# Nanobody mutations against bacterial acyl-CoA-binding protein

Target, bacterial acyl-CoA-binding protein: MSDLASLFQTAQDEVVKLNDAPDVQTKLKLYALFKQASEGDVSGDRPGAINFVAQAKYDAWAKLKGVSSDGAKQQYIDLVEELKRNDS

Starting nanobody (numbered sequentially, not by an antibody scheme): QVQLQESGGGLVQAGGSLRLSCTYSGQIYHYDGLGWFRQAPGKERETVATIDNVLDATQYADAVKGRFTISRDNAKDTVYLEMNSLKPEDTAVYYCASFRDLRGRRVIDNWGQGTQVTVSS

Modelled complex:
């Protein structure tokens, strides 16, 4: 019997095996969902504008504020399944 | 966890070139990036070059700018360090590692085994 944690681990293993690597926006969403699932809500101040990479990552994670760990795991799984359906 | 395996080290004469490879597997989209680090005899490990996991933005230590290039080939799950115009001062064990950036502080999560680069004068 699979459970949410097992399905989440499976999705993590599968996403790195896609024939088409995810685009930048999708990689950012995967990053953010994983952080929310693993670490909860984003903490600390938004990075300064000079570090736009850090800002993009902070902002993507911040959009998930309040999403439960299990909710983030389910969204991650759903995203990976969508990517698999569209994979070449 | 990200698994990392370096290769490509060796002995080269000053002015020469080497390319190091780091094959990675696992959860690469969850960390902030990958990088090359080095440790010369009697010195502490230092950052050489990094590449971001999402935007592929690169950063270099001042000592290697213009001589070293970090790159990623997603089809081969490999990060490279192309080292040109090598100097005896570049002699070190080179490590590939994954990292996270937490509140402006870089935390190394996983190290590779290291590959020796020796530059003879």
């Amino acid at each position: 019997m699979s459970d949410l944690a097992s399905l989440f681990q499976t999705a993590q293993d599968e996403v790195v095996k896609l024939n088409d690597a995810p685009d930048v926006q999708t990689k950012l969403k995967l990053y953010a969902l994983f952080k929310q699932a693993s670490e909860g809500d984003v903490s600390g101040d938004r990075p300064g504008a000079i570090n736009f990479v850090a800002q993009a990552k902070y902002d993507a994670w911040a959009k998930l504020k309040g999403v439960s760990s299990d909710g983030a795991k389910q969204q991650y799984i759903d995203l990976v399944e969508e990517l698999k359906r569209n994979d070449s | 966890q990200v698994q990392l395996q370096e290769s490509g080290g060796g002995l080269v004469q000053a002015g020469g070139s080497l390319r190091l490879s780091c094959t990675y597997s696992g959860q690469i989209y969850h960390y902030d990036g990958l990088g090359w680090f080095r440790q010369a005899p009697g010195k502490e490990r230092e950052t050489v070059a990094t590449i971001d996991n999402v935007l592929d933005a690169t950063q270099y230590a001042d000592a290697v700018k213009g001589r070293f290039t970090i790159s990623r080939d997603n089809a081969k799950d490999t990060v490279y360090l192309e080292m040109n115009s090598l100097k005896p001062e570049d002699t070190a064990v080179y490590y590939c590692a994954s990292f996270r950036d937490l509140r402006g502080r870089r935390v190394i999560d996983n190290w590779g085994q290291g590959t020796q680069v020796t530059v003879s004068s």

All structures and binding effects described here are computed predictions, not measurements.

1. All told, the G26P/D52S candidate is predicted to bind far more weakly than its parent, the starting nanobody. In the parent, CDR1 Gly26 only grazes target Val16, while CDR2 Asp52 rests against target Val53 and forms a salt bridge with target Lys57. The candidate cannot be placed reliably. Losing the charge pair is a plausible cause, though the two mutations are not separated.

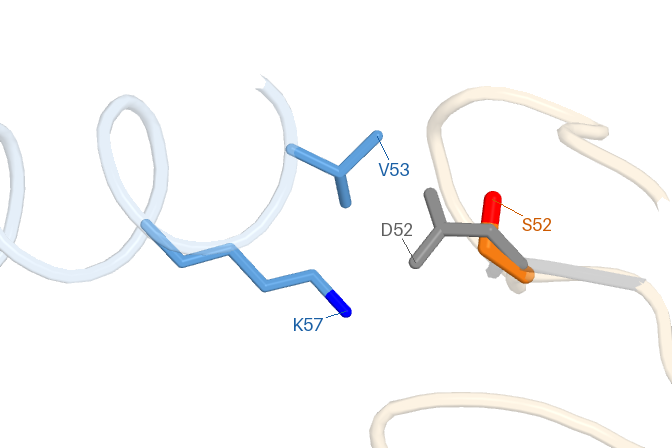
D52S on the parent's pose, with the old side chain gray, the new one orange, and target Val53 and Lys57 blue. In every panel, a dashed line is a polar contact in that particular model; a bond that most other predictions lack is treated as absent in the text.

2. The H30Q/Y31F candidate's engagement with the target likely intensifies, and it becomes the parent. In CDR1, His30 had touched target Gln12 and Phe34 and hydrogen-bonded to target Tyr76, while binder Tyr31 made little contact. Neither new residue holds a steady contact, so the gain may come from a shift in pose. Binder Gln27 adds contacts with target Gln12 and Phe34, and binder Tyr29 trades target Val16, Pro22 and Lys27 for target Tyr31.

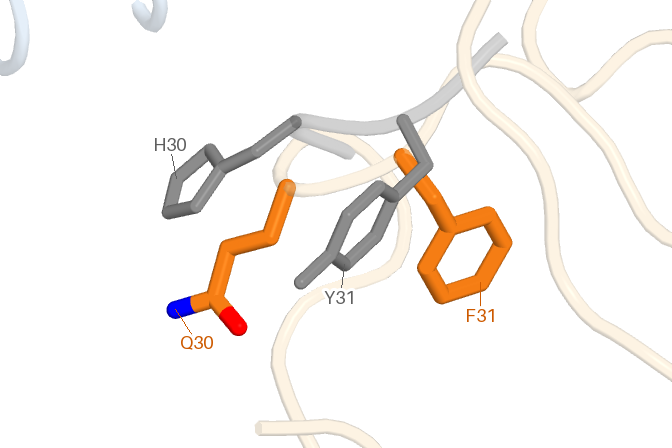
H30Q/Y31F, with the earlier binder overlaid on the new pose and no target residue near enough to draw.

3. With N53D, binding is expected to fall far below the parent's. CDR2 Asn53 hydrogen-bonds to target Lys57, whereas the aspartate candidate has no dependable pose. An acid near lysine looks attractive, but binder Asp32 and Asp52 already pair with that lysine, and a third negative charge may repel them.

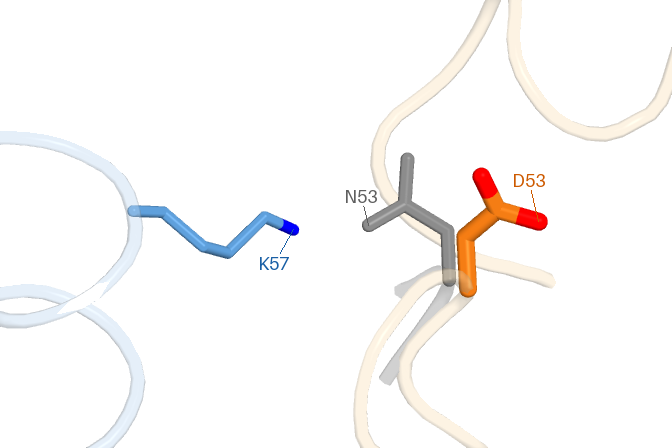
N53D beside target Lys57.

4. Once N53P is introduced, the nanobody is predicted to bind more loosely. The hydrogen bond to target Lys57 gives way to a backbone bond to target Lys27. The pose shifts, moving binder Tyr29 off target Tyr31 and Phe34 and onto target Val15, Pro22 and Lys27, apparently a poorer arrangement.

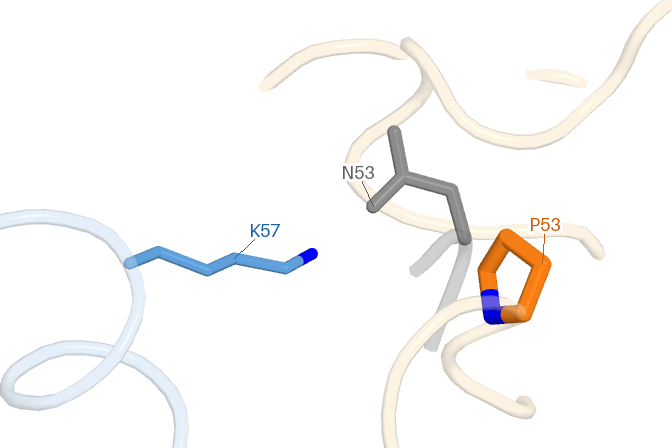
N53P with target Lys57.

5. Binding-wise, the L55N candidate is predicted to be severely impaired. CDR2 Leu55 lies against target Leu28 and Val53, and with asparagine no reliable pose emerges. A polar amide probably suits this hydrophobic patch poorly.

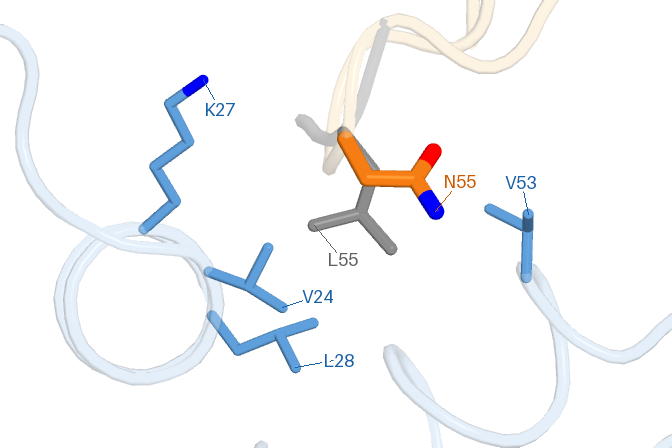
L55N on the parent's pose, with target Val24, Lys27, Leu28 and Val53.

6. The modelled interaction between the target and the N53Q/L55V candidate suffers. Binder Val55 still meets target Leu28 and Val53, but the longer Gln53 drops the hydrogen bond to target Lys57. Binder Gln27 also loses its bond to target Gln12 and its contact with target Phe34. Either mutation could be responsible.

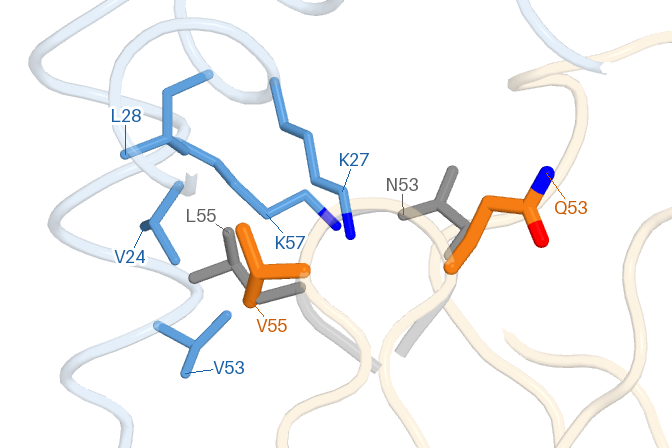
N53Q/L55V among target Val24, Lys27, Leu28, Val53 and Lys57.

7. Overall, the L55P candidate is predicted to bind much more weakly. Leucine had covered target Leu28 and Val53, and the proline version cannot be positioned with confidence. Proline has less reach and restricts the backbone, which may distort CDR2.

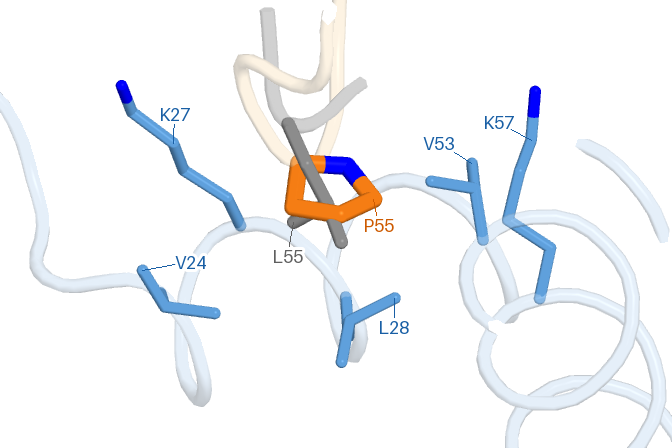
L55P with target Val24, Lys27, Leu28, Val53 and Lys57.

8. The D56T candidate's engagement likely fades sharply. CDR2 Asp56 has no steady target contact in this parent, and threonine merely brushes target Lys27. A negative charge near that lysine may help, but the contacts do not explain so large a loss.

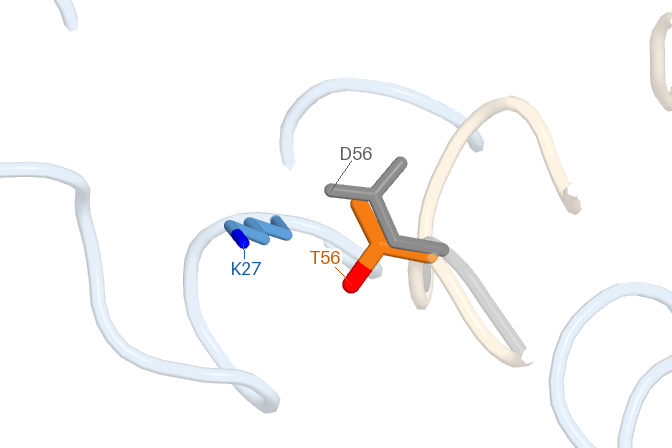
D56T near target Lys27.

9. With L55F, binding is expected to increase, and this candidate becomes the parent. Binder Phe55 keeps leucine's contacts with target Leu28 and Val53 and adds target Val24 and Ala56, suggesting that the larger ring fills the hydrophobic patch better. Elsewhere, binder Tyr29 reaches target Leu30 and binder Asp32 gains a hydrogen bond to target Tyr31. Against that, binder Gln27 loses its bond to target Gln12, and framework Arg72 nears the like-charged target Lys27.

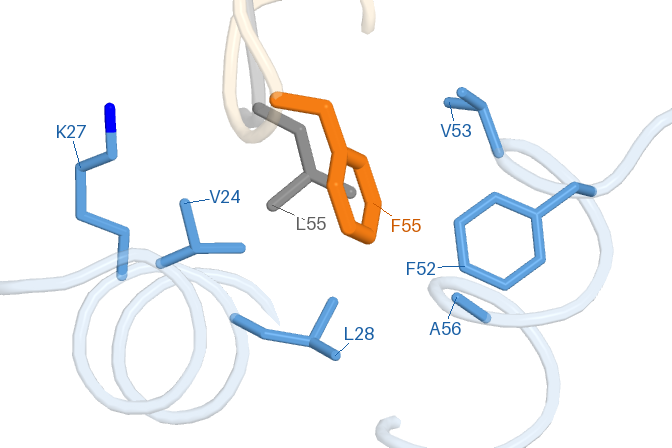
L55F among target Val24, Lys27, Leu28, Phe52, Val53 and Ala56.

10. Once D52M is introduced, the nanobody is predicted to bind far more loosely. Binder Asp52 had touched target Val53 and paired with target Lys57, and the candidate finds no trustworthy pose. Methionine can offer nonpolar contact but no salt bridge, which points to the charge as important here.

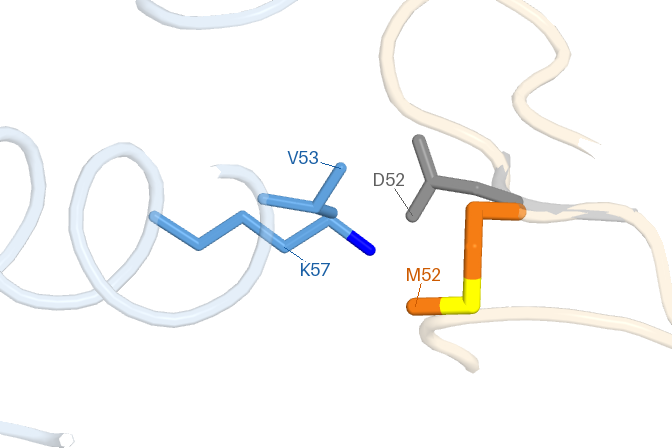
D52M on the parent's pose, with target Val53 and Lys57.

11. In predicted binding, the D32Y candidate is impaired. CDR1 Asp32 hydrogen-bonds to target Tyr31 and holds target Lys57 through both a salt bridge and a backbone hydrogen bond. The bulky, neutral tyrosine makes no lasting contact, and the pose shifts. Binder Phe31 picks up target Phe34 and Tyr76, apparently too little compensation, while binder Arg100 approaches the like-charged target Lys35.

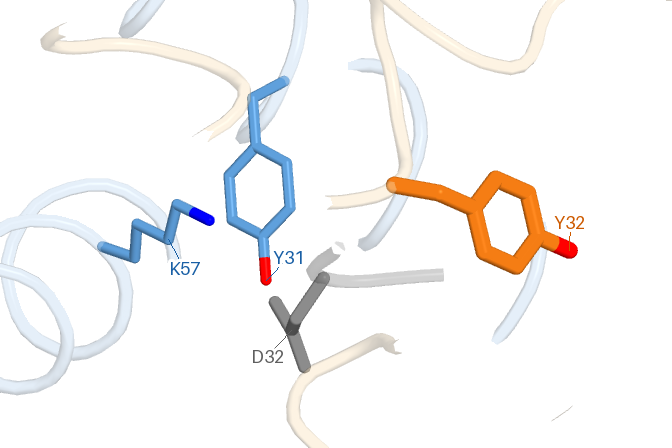
D32Y beside target Tyr31 and Lys57.

12. The computed interaction with the D101L candidate benefits, making it the new parent. CDR3 Asp101 had no stable partner, whereas leucine settles against target Ala54, and binder Gly104 gains a backbone hydrogen bond to target Asn51. A nonpolar side chain probably suits the alanine's methyl group and helps seat the loop.

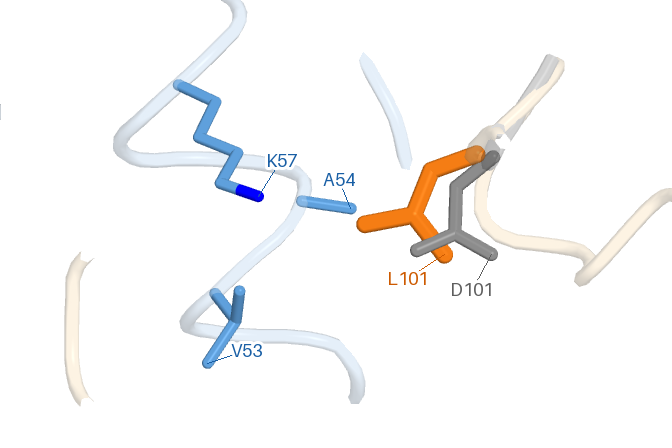
D101L with target Val53, Ala54 and Lys57.

13. All told, the D32N/N53T candidate is predicted to bind far more weakly. Both original residues engage target Lys57, and binder Asp32 also bonds to target Tyr31. With one charge removed and the other side chain shortened, no reliable pose remains. Disruption around the lysine is a likely cause, though neither mutation can be singled out.

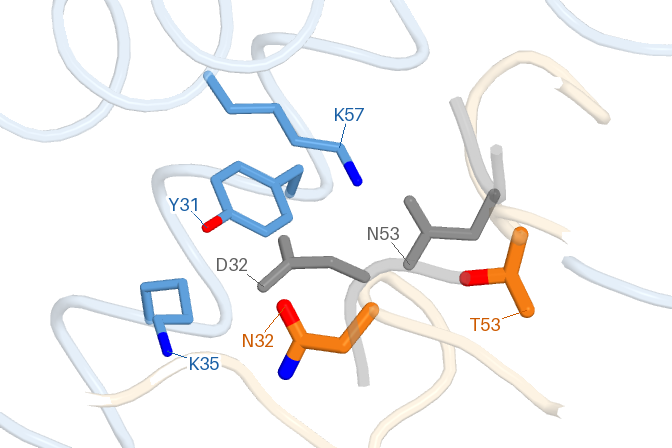
D32N/N53T with target Tyr31, Lys35 and Lys57.

14. The G104P candidate's engagement likely falls away steeply. CDR3 Gly104 makes a backbone hydrogen bond to target Asn51, and the proline candidate's placement is uncertain. Proline lacks both a backbone NH and glycine's flexibility, either of which this loop may need.

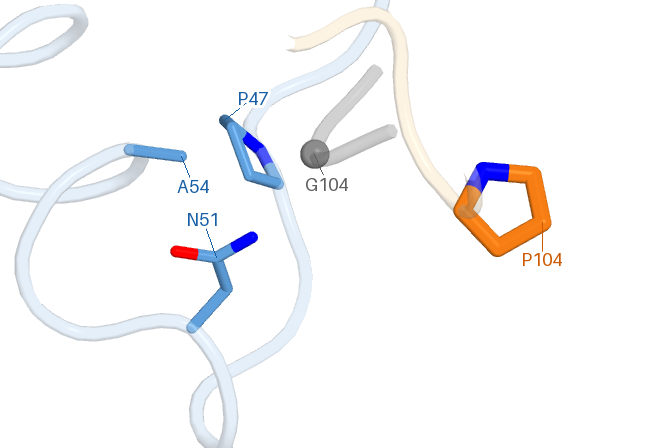
G104P on the parent's pose, with target Pro47, Asn51 and Ala54.

15. With L101I, binding is expected to decrease relative to the parent. Isoleucine gives up leucine's contact with target Ala54 and only skims target Lys35. Binder Gly104 loses its bond to target Asn51, and framework Asn74 leaves target Val16. Since the two isomers are similarly hydrophobic, shape seems to matter here.

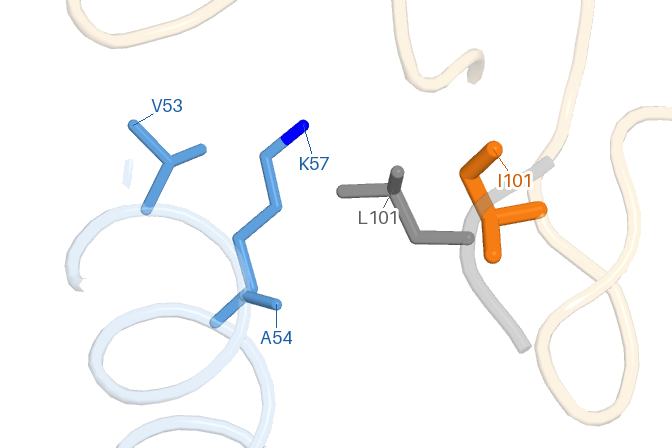
L101I with target Val53, Ala54 and Lys57.

16. Once it carries Y29I, the nanobody is predicted to bind much more loosely. CDR1 Tyr29 nestles against target Leu30, Tyr31 and Phe34, which isoleucine only grazes. Binder Gln27 and Asn74 also part from target Phe34 and Val16, respectively. This partly aromatic surface probably favors a broad ring over a short, branched chain.

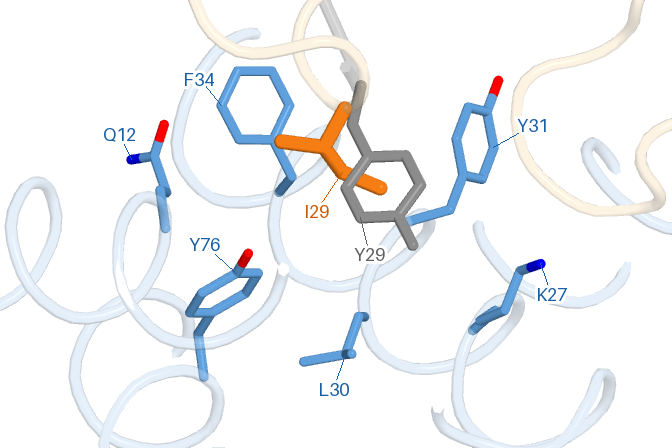
Y29I among target Gln12, Lys27, Leu30, Tyr31, Phe34 and Tyr76.

17. Binding-wise, the G104T candidate is expected to be impaired. Glycine's backbone hydrogen bond to target Asn51 dwindles to a glancing contact. Threonine retains a backbone NH, so this result and G104P together suggest that glycine's small size or flexibility matters.

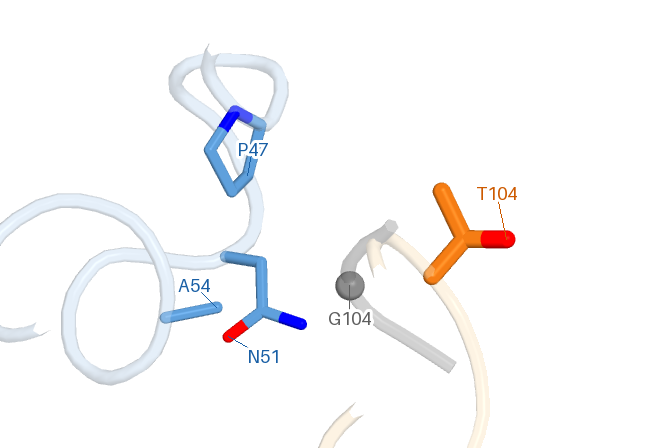
G104T near target Pro47, Asn51 and Ala54.

18. The modelled interaction with the F55L/R103D candidate suffers greatly. Binder Leu55 keeps target Leu28 and Val53 but loses target Val24, Phe52 and Ala56. In CDR3, Arg103 had brushed target Pro47, and aspartate instead brushes the like-charged target Asp45. Hydrogen bonds from binder Asp32 to target Tyr31 and from binder Val54 to target Lys27 also disappear. Candidate 9 suggests that removing the ring contributes, but the share due to R103D is unknown.

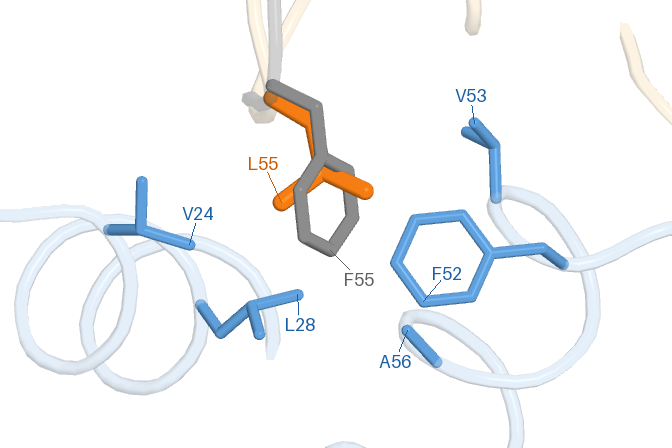
F55L with target Val24, Leu28, Phe52, Val53 and Ala56.

The best design is candidate 12, which carries H30Q/Y31F/L55F/D101L. Its interface is modelled with confidence, and its predicted binding is far better than the starting nanobody's.

Final sequence: QVQLQESGGGLVQAGGSLRLSCTYSGQIYQFDGLGWFRQAPGKERETVATIDNVFDATQYADAVKGRFTISRDNAKDTVYLEMNSLKPEDTAVYYCASFRLLRGRRVIDNWGQGTQVTVSS

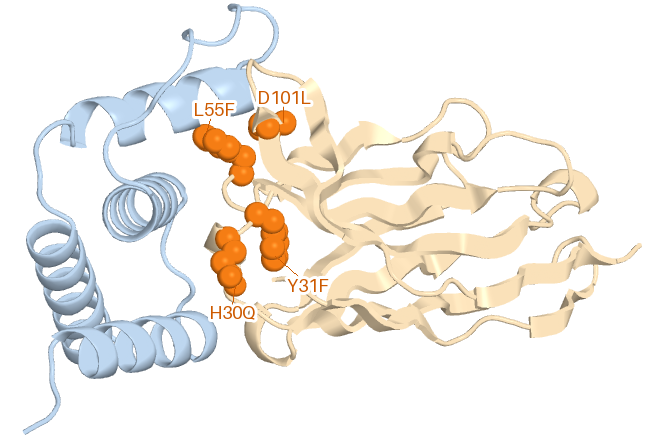
The final complex, with the target pale blue, the binder pale orange and side chains that differ from the start as orange spheres.

Against this target, the predictions favor a polar cluster around target Lys57: aspartates at binder positions 32 and 52, with a neutral asparagine at 53. They also favor two aromatic rings, binder Tyr29 against target Leu30, Tyr31 and Phe34, and binder Phe55 across target Val24, Leu28, Phe52, Val53 and Ala56. In CDR3, they prefer Leu101 against target Ala54 and Gly104 bonded through its backbone to target Asn51. Binder Gln30 and Phe31 are supported only as a pair. Binder Asp56, which forms a salt bridge with target Lys27 in the final model, is worth keeping.

The predictions argue against removing or adding an acid around target Lys57, placing a polar or smaller residue at binder position 55, using β-branched side chains at 29, 101 or 104, and introducing proline at 53, 55 or 104.